Researcher: The binder covers a methionine-rich surface of strands and loops on the copper chaperone PCu(A)C from Pseudomonadota.

The target sequence is: MKALVATAFLASAASLPAWAANVSVTDAWARATMPGQKVSAAYMQIRTDAPARLLSATSPVVPRVEVHEMKMDAGVMRMRQLQAVDLPAGKTVSLEPGGLHIMLMNLPKPIAAGDVIPLTLVIESGGVQQTVEVKAEARAPGKGTMHGH

The starting minibinder, 86 residues long, is: SEERRQALRMIKQQLKEARQLQKDAKDDPGTMRFLRQAIKVLRQLRREVDKGEDDKKETFMDLFLIKFDLQVIRKKLAKKKAAQQQ

Computed backbone of the complex, before any changes:
């Protein structure tokens, strides 16, 4: 019969992550492709102010996006998919050709230089996930690649 | 160096595969155009690697991307051939 109970509901809906890392992404770009290529890559620099992990990436315009590492192992260059990338606090983690990178797979159409590939990164810090929106501008890749049309 | 030998082996293997896939892609002009370009790129990479003029990180990145693209094409052409035999 006490009317004092009704006000408790409102506070619980406002639970925001108090410990979300500040994430900075710079120099985001993607490799332009030739017609018929179904795979490309994207690169960027990631920095956080707290220990974090990059768990995954997605895109509304790329059906399959994976995080990969290219690495010399026992004298052999290898590429493998990673389930997470560590982002130590205050350190710039480079996703770059020949190292960590984002694979863009099952491409439905060519990526032309100047196209913008929207990416959504899923980053975890302190047990809390957040998303970071990134715009990767497409560039022609370096010498010896399939861009020279 | 061991990286150089690996790169040259990958180039040789990919050139062989690309040429073989052309035989199965004769009725697919888009795939044929890609395979011709891949062969051009692979030949240019070979020249650069032979001369020691290549950027190793970019060379291997190119070779792994071409490898994935050739795998996609091989699977597509194999599916098409299997469907035609039914």
């Amino acid at each position: 019969m006490k009317a004092l109970v009704a006000t408790a509901f409102l506070a619980s809906a406002a639970s925001l992550p108090a410990w979300a890392a500040n994430v900075s992404v710079t120099d985001a770009w993607a490799r332009a492709t030739m017609p018929g290529q179904k795979v490309s890559a994207a690169y960027m620099q990631i920095r956080t102010d707290a220990p974090a992990r990059l768990l995954s990436a997605t895109s509304p315009v790329v059906p399959r996006v994976e995080v990969h590492e290219m690495k010399m192992d026992a004298g052999v260059m290898r590429m493998r998919q990673l389930q997470a990338v560590d982002l130590p606090a205050g350190k710039t983690v480079s996703l770059e050709p020949g190292g960590l990178h984002i694979m863009l797979m099952n491409l439905p159409k060519p990526i032309a230089a100047g196209d913008v590939i929207p990416l959504t990164l899923v980053i975890e810090s302190g047990g809390v996930q957040q998303t970071v929106e990134v715009k990767a501008e497409a560039r022609a890749p370096g010498k010896g690649t399939m861009h020279g049309h | 160096s061991e990286e150089r030998r690996q790169a040259l082996r990958m180039i040789k293997q990919q050139l062989k595969e690309a040429r073989q896939l052309q035989k199965d892609a004769k009725d697919d002009p888009g795939t044929m155009r890609f395979l011709r370009q891949a062969i051009k790129v692979l030949r240019q990479l070979r020249r650069e690697v032979d001369k020691g003029e290549d950027d190793k990180k970019e060379t291997f990145m190119d070779l792994f991307l071409i490898k994935f693209d050739l795998q996609v094409i091989r699977k597509k052409l194999a599916k098409k051939k299997a469907a035609q035999q039914q």

How do they meet?

Modeller: The structures and binding effects are all computed rather than measured, and could be mistaken. The binder's third helix lays F60, M61, F64, L65 and F68 across the target's strands. Its E58 and D62 form salt bridges with target R31, and its D69 hydrogen-bonds to the backbone of target K38 and V39. The first two helices touch the flanks. Each variant is compared with the parent sequence, the best design so far.

Researcher: Does the variant with Q6H and Q44R gain or lose affinity?

Modeller: Neither; predicted affinity is about the same. In helix 1, histidine keeps glutamine's contacts with target V76 and M77, including the backbone hydrogen bond. In helix 2, R44 newly reaches target G144 and T145, without evident benefit. The parent sequence stays.

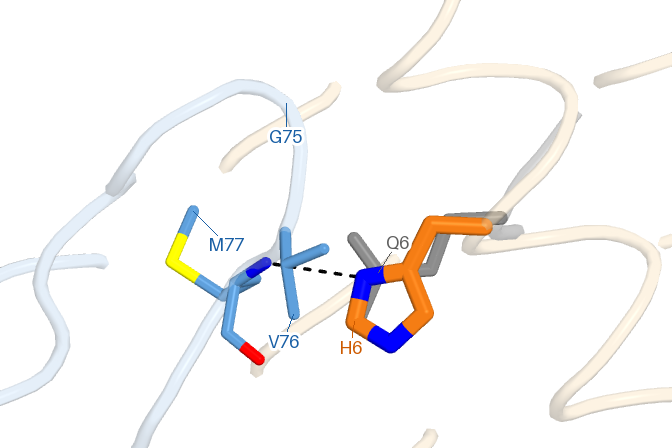
Q6H beside target V76 and M77, with the old side chain gray, the new one orange and target residues blue. Only one of the repeated predictions is pictured each time, with dashes for its possible hydrogen bonds; only those that persist from model to model count as bonds in the text.

Researcher: Do F34Y and V41I damage binding?

Modeller: They don't; modelled binding is stable. Both helix 2 positions pick up target M34, but position 41 leaves target M146, and binder D69 loses a hydrogen bond to target Q37. Gains and losses may cancel, and neither mutation is kept.

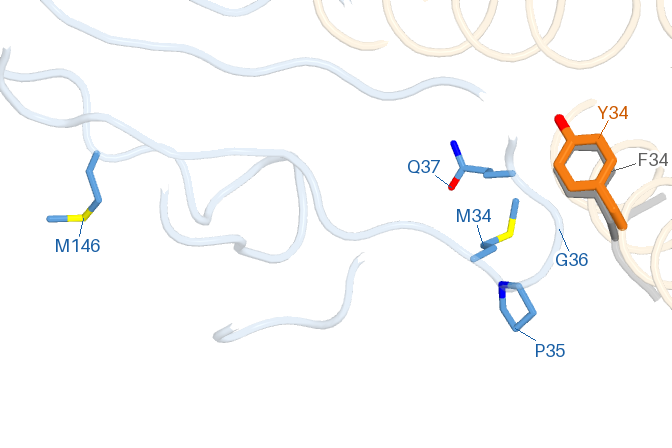
F34Y near target M34, G36 and Q37.

Researcher: How would E58M and F64M change engagement with the target?

Modeller: They are predicted to weaken it greatly. E58 pairs with target R31 in the parent sequence, while F64 lies against target M70, M77, R78 and M79. The variant cannot be placed reliably, so blaming the lost charge or the lost ring is conjecture.

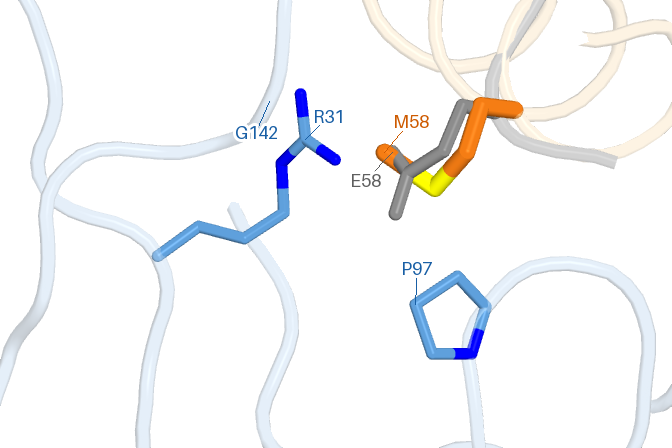
E58M near target R31 and P97, with the variant laid onto the parent's pose.

Researcher: Do Q6S and M61L raise or lower affinity?

Modeller: Predicted affinity falls sharply. Serine keeps the backbone hydrogen bond to target M77 but gives up glutamine's packing. Position 61 moves from target M79 and H101 to R31 and Y43, perhaps because branched leucine cannot follow methionine's path. Either mutation could be responsible.

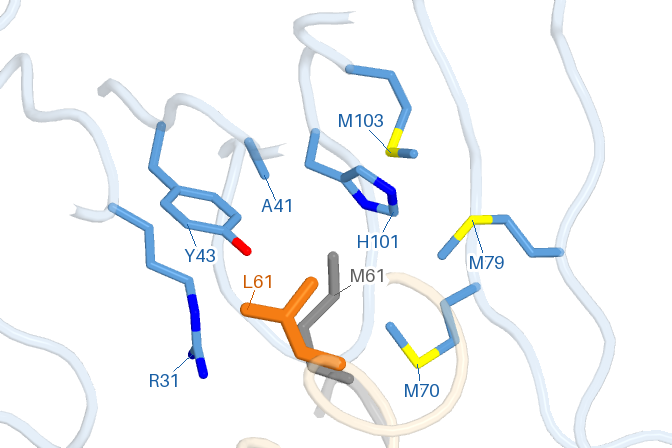
M61L among target R31, Y43, M79 and H101.

Researcher: Do F60Y and M61K harm binding?

Modeller: They do; computed binding suffers badly. The binder sits differently, with Y60 off target M70 and M77, and K61 against target P97 instead of M79 and H101. A charge may be hard to bury there, though the added hydroxyl could also matter.

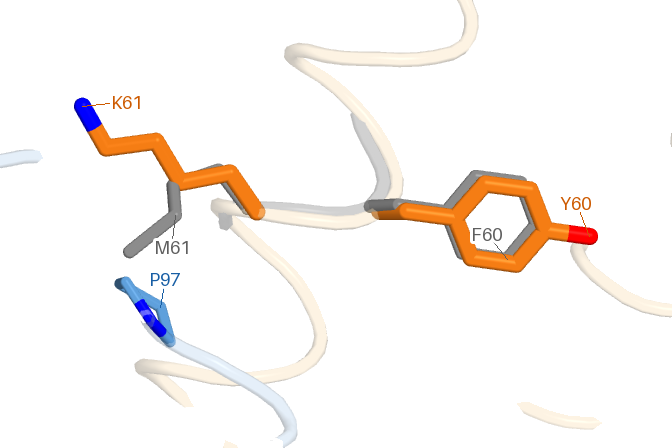
M61K and F60Y with target P97, the old binder laid onto the new pose.

Researcher: What do E48V and D69V do to engagement?

Modeller: They weaken it in the prediction. Position 48, in helix 2, has no lasting target contact either way. V69 rests against target V39 but cannot make aspartate's hydrogen bonds to target Q37 and the K38 and V39 backbone, which is the likelier cost.

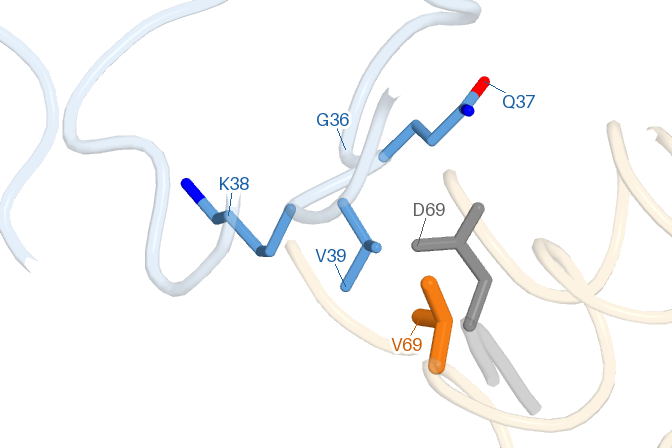
D69V beside target Q37, K38 and V39.

Researcher: Does the variant with L45H and E58L gain or lose affinity?

Modeller: It is expected to lose a great deal. Position 45, in helix 2, stays clear of the target. L58 loses the salt bridge to target R31 and only grazes target P97, and the binder shifts. That suggests the charge pair helps hold helix 3 in place.

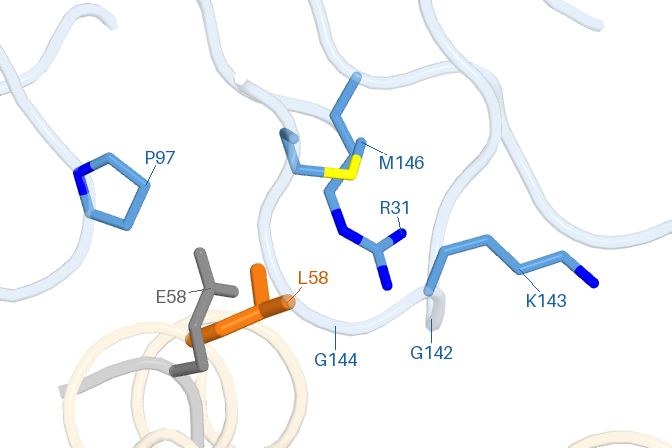
E58L near target R31 and P97.

Researcher: Is binding damaged by E3R and F64M?

Modeller: It is; predicted binding suffers. R3, in helix 1, still meets target M72. M64 loses the ring's contact with target M77, and binder F60 comes off target M70. A broad ring probably spans these methionines better than a flexible chain, though the charge reversal may contribute.

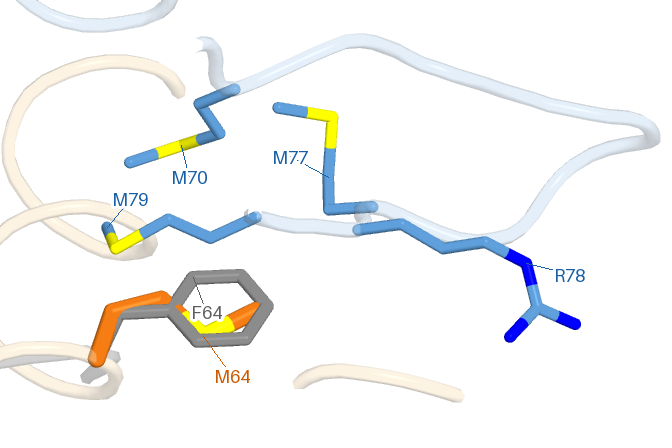
F64M among target M70, M77, R78 and M79.

Researcher: How would E48L and L65V alter engagement?

Modeller: Modelled engagement is much weaker. Position 48 again makes no steady contact. L65 nestles against target R31, S40 and M103, whereas valine only brushes target R31, Q37 and V39. One carbon shorter, it seems unable to fill that space.

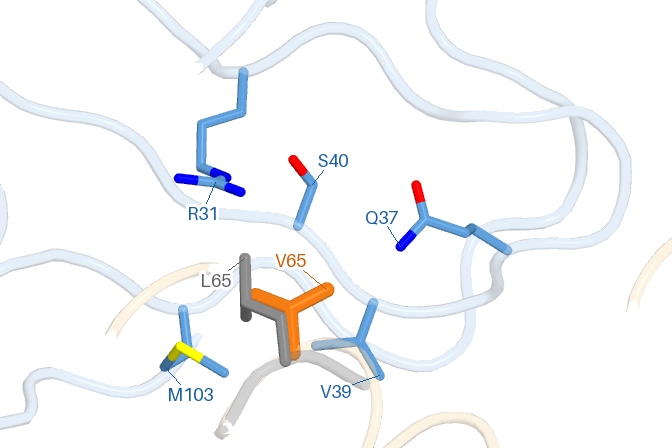
L65V near target R31, S40 and M103.

Researcher: Is affinity gained or lost with D62I and V72I?

Modeller: It is gained, by prediction. I62 gives up a salt bridge and only skims target R31. I72 trades valine's packing against target K38 for light contact with K38, V39 and N106, while binder F68 gains target M105. These contacts don't clearly explain the gain. Both mutations enter the parent sequence.

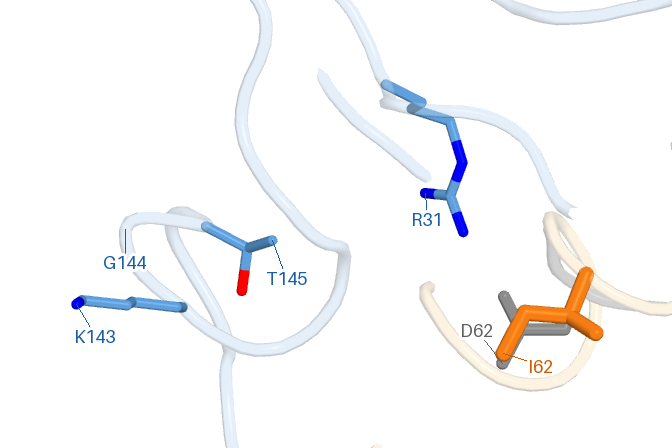
D62I near target R31, K143, G144 and T145.

Researcher: Do Q6E and M61F hurt binding?

Modeller: They do, severely, in the prediction. E6 keeps the backbone hydrogen bond to target M77. F61 retains target M79 and H101, leaves P97, and adds R31, A41, Y43 and M70. The extra contacts don't account for a loss; the ring may crowd the site, or the new charge may be unwelcome.

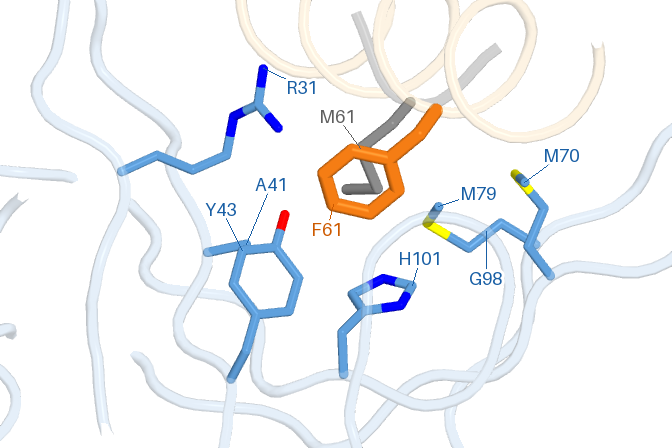
M61F among target Y43, M70, M79 and H101.

Researcher: How does engagement respond to I62H and F68L?

Modeller: It is predicted to weaken. H62 gains a hydrogen bond to target R31, but L68 loses target M103 and M105, keeping only V39 and M79. Binder M61 also leaves target M79. The thinner hydrophobic packing plausibly outweighs the new bond.

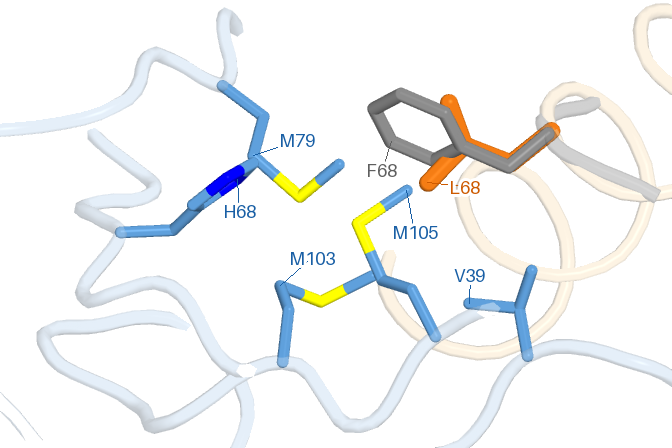
F68L near target V39, M79, M103 and M105.

Researcher: Does the variant with E58D and F60W gain or lose affinity?

Modeller: It loses predicted affinity. D58 still pairs with target R31, and W60 adds target M72 to M70 and M77, so the contacts offer no clear cause. Aspartate's shorter reach or tryptophan's bulk might strain the fit.

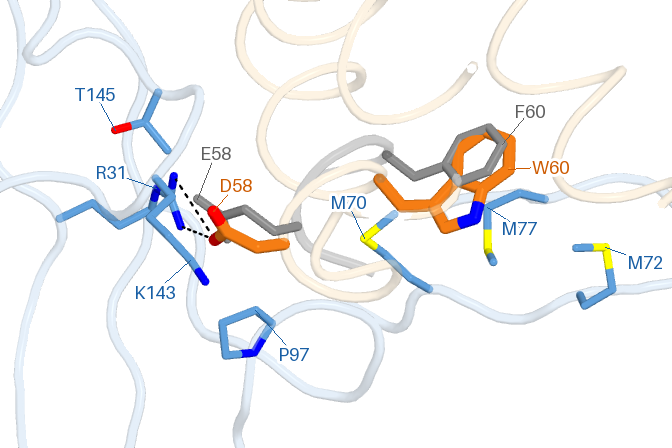
E58D and F60W with target R31, M70, M72 and M77.

Researcher: Do E3N and E58Q impair binding?

Modeller: They do; computed binding is far worse. N3 still touches target M72. Q58 has glutamate's length and hydrogen-bonds to target R31, but forms no salt bridge. Alongside the other mutations at 58, this points to the charge itself mattering.

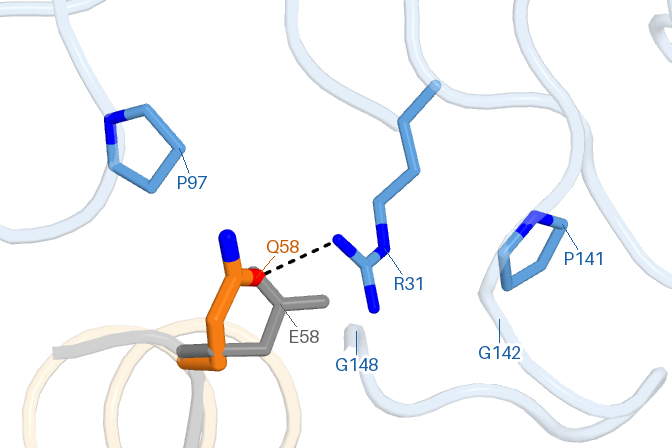
E58Q beside target R31 and P97.

Researcher: How would Q6Y and F68I change engagement?

Modeller: They are expected to weaken it greatly. Y6 preserves glutamine's contacts, but I68 holds only target V39, losing M79, M103 and M105. Binder F60, M61 and D69 each lose a contact too, so the ring at 68 may help seat the whole helix.

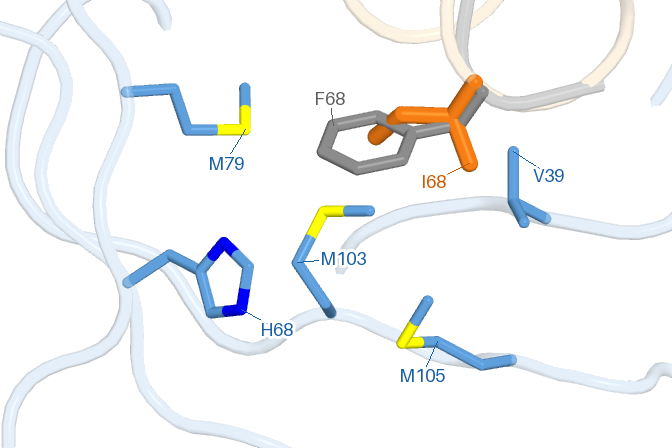
F68I near target V39, M79, M103 and M105.

Researcher: Do M61Q and D69S raise or lower affinity?

Modeller: They raise predicted affinity. Q61 leaves target M79 but lies against Y43, M70, P97 and H101, and hydrogen-bonds to target Y43 and the G98 backbone. Unbranched like methionine, glutamine seems to fit while satisfying polar partners. S69 keeps the backbone hydrogen bonds to target K38 and V39 that valine cannot make. Neither mutation can be credited alone, and both join the parent sequence.

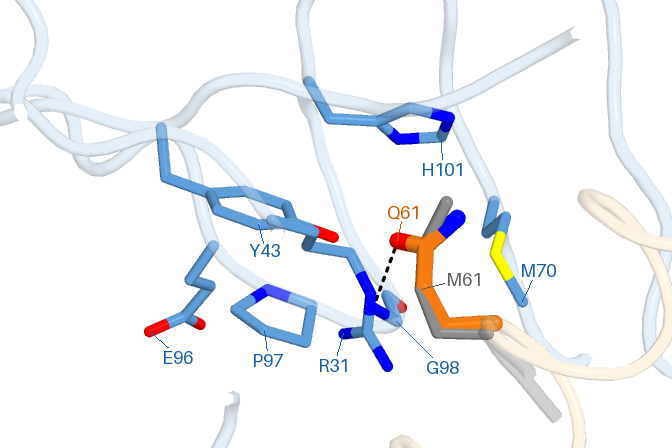
M61Q among target Y43, P97, G98 and H101.

Researcher: Do E3L and L65K damage binding?

Modeller: They do; modelled binding suffers heavily. L3 touches target M77 as well as M72. K65 loses target M103 and puts a positive charge beside target R31, while binder Q61 loses its packing against target Y43. Repulsion and lost hydrophobic contact are the likely costs.

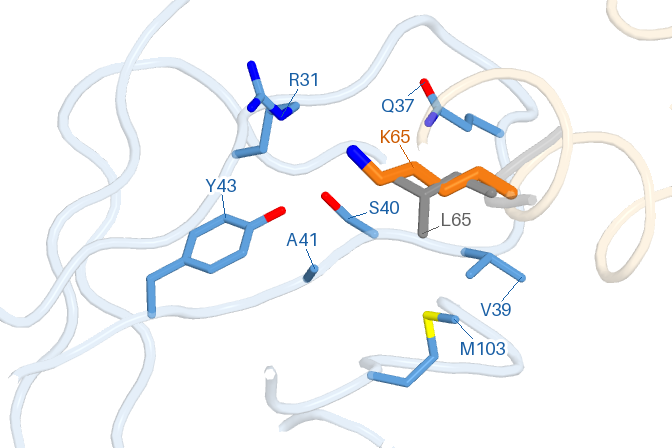
L65K near target R31, S40 and M103.

Researcher: Which design comes out best overall?

Modeller: The one carrying M61Q, D62I, D69S and V72I. It is predicted to bind far better than the starting design, and its interface is modelled with confidence.

Its sequence is: SEERRQALRMIKQQLKEARQLQKDAKDDPGTMRFLRQAIKVLRQLRREVDKGEDDKKETFQILFLIKFSLQIIRKKLAKKKAAQQQ

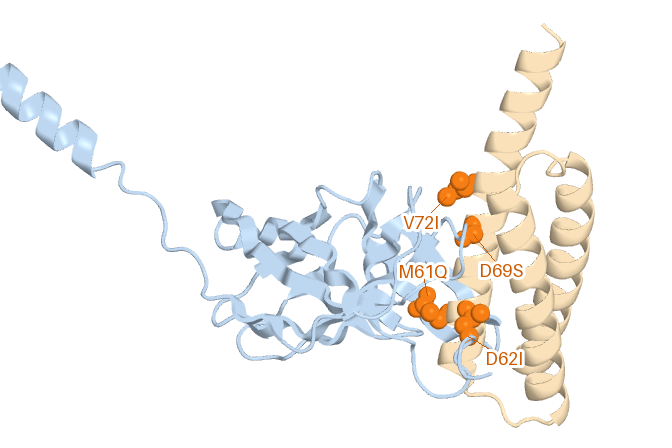
The whole final complex, with the target pale blue, the binder pale orange and side chains that differ from the start as orange spheres.

Researcher: What does this target want from a binder?

Modeller: The predictions favor a third helix with a hydrophobic face and a few well-placed polar groups, though paired mutations make each preference an inference. That face has phenylalanine at 60, 64 and 68 against the target's methionines, and leucine at 65 reaching target M103. The favored polar groups are glutamate at 58 for target R31, glutamine at 61 for target Y43 and G98, and a small hydrogen-bonding residue such as serine at 69 for the backbone of target K38 and V39. Isoleucines at 62 and 72 are favored as a pair, and the flanking helices tolerate some change.

The predictions argue against neutralizing binder position 58, enlarging 60, removing the rings at 64 or 68, shortening 65 or making it positive, placing leucine, phenylalanine or lysine at 61, and giving up the hydrogen bonds at 69.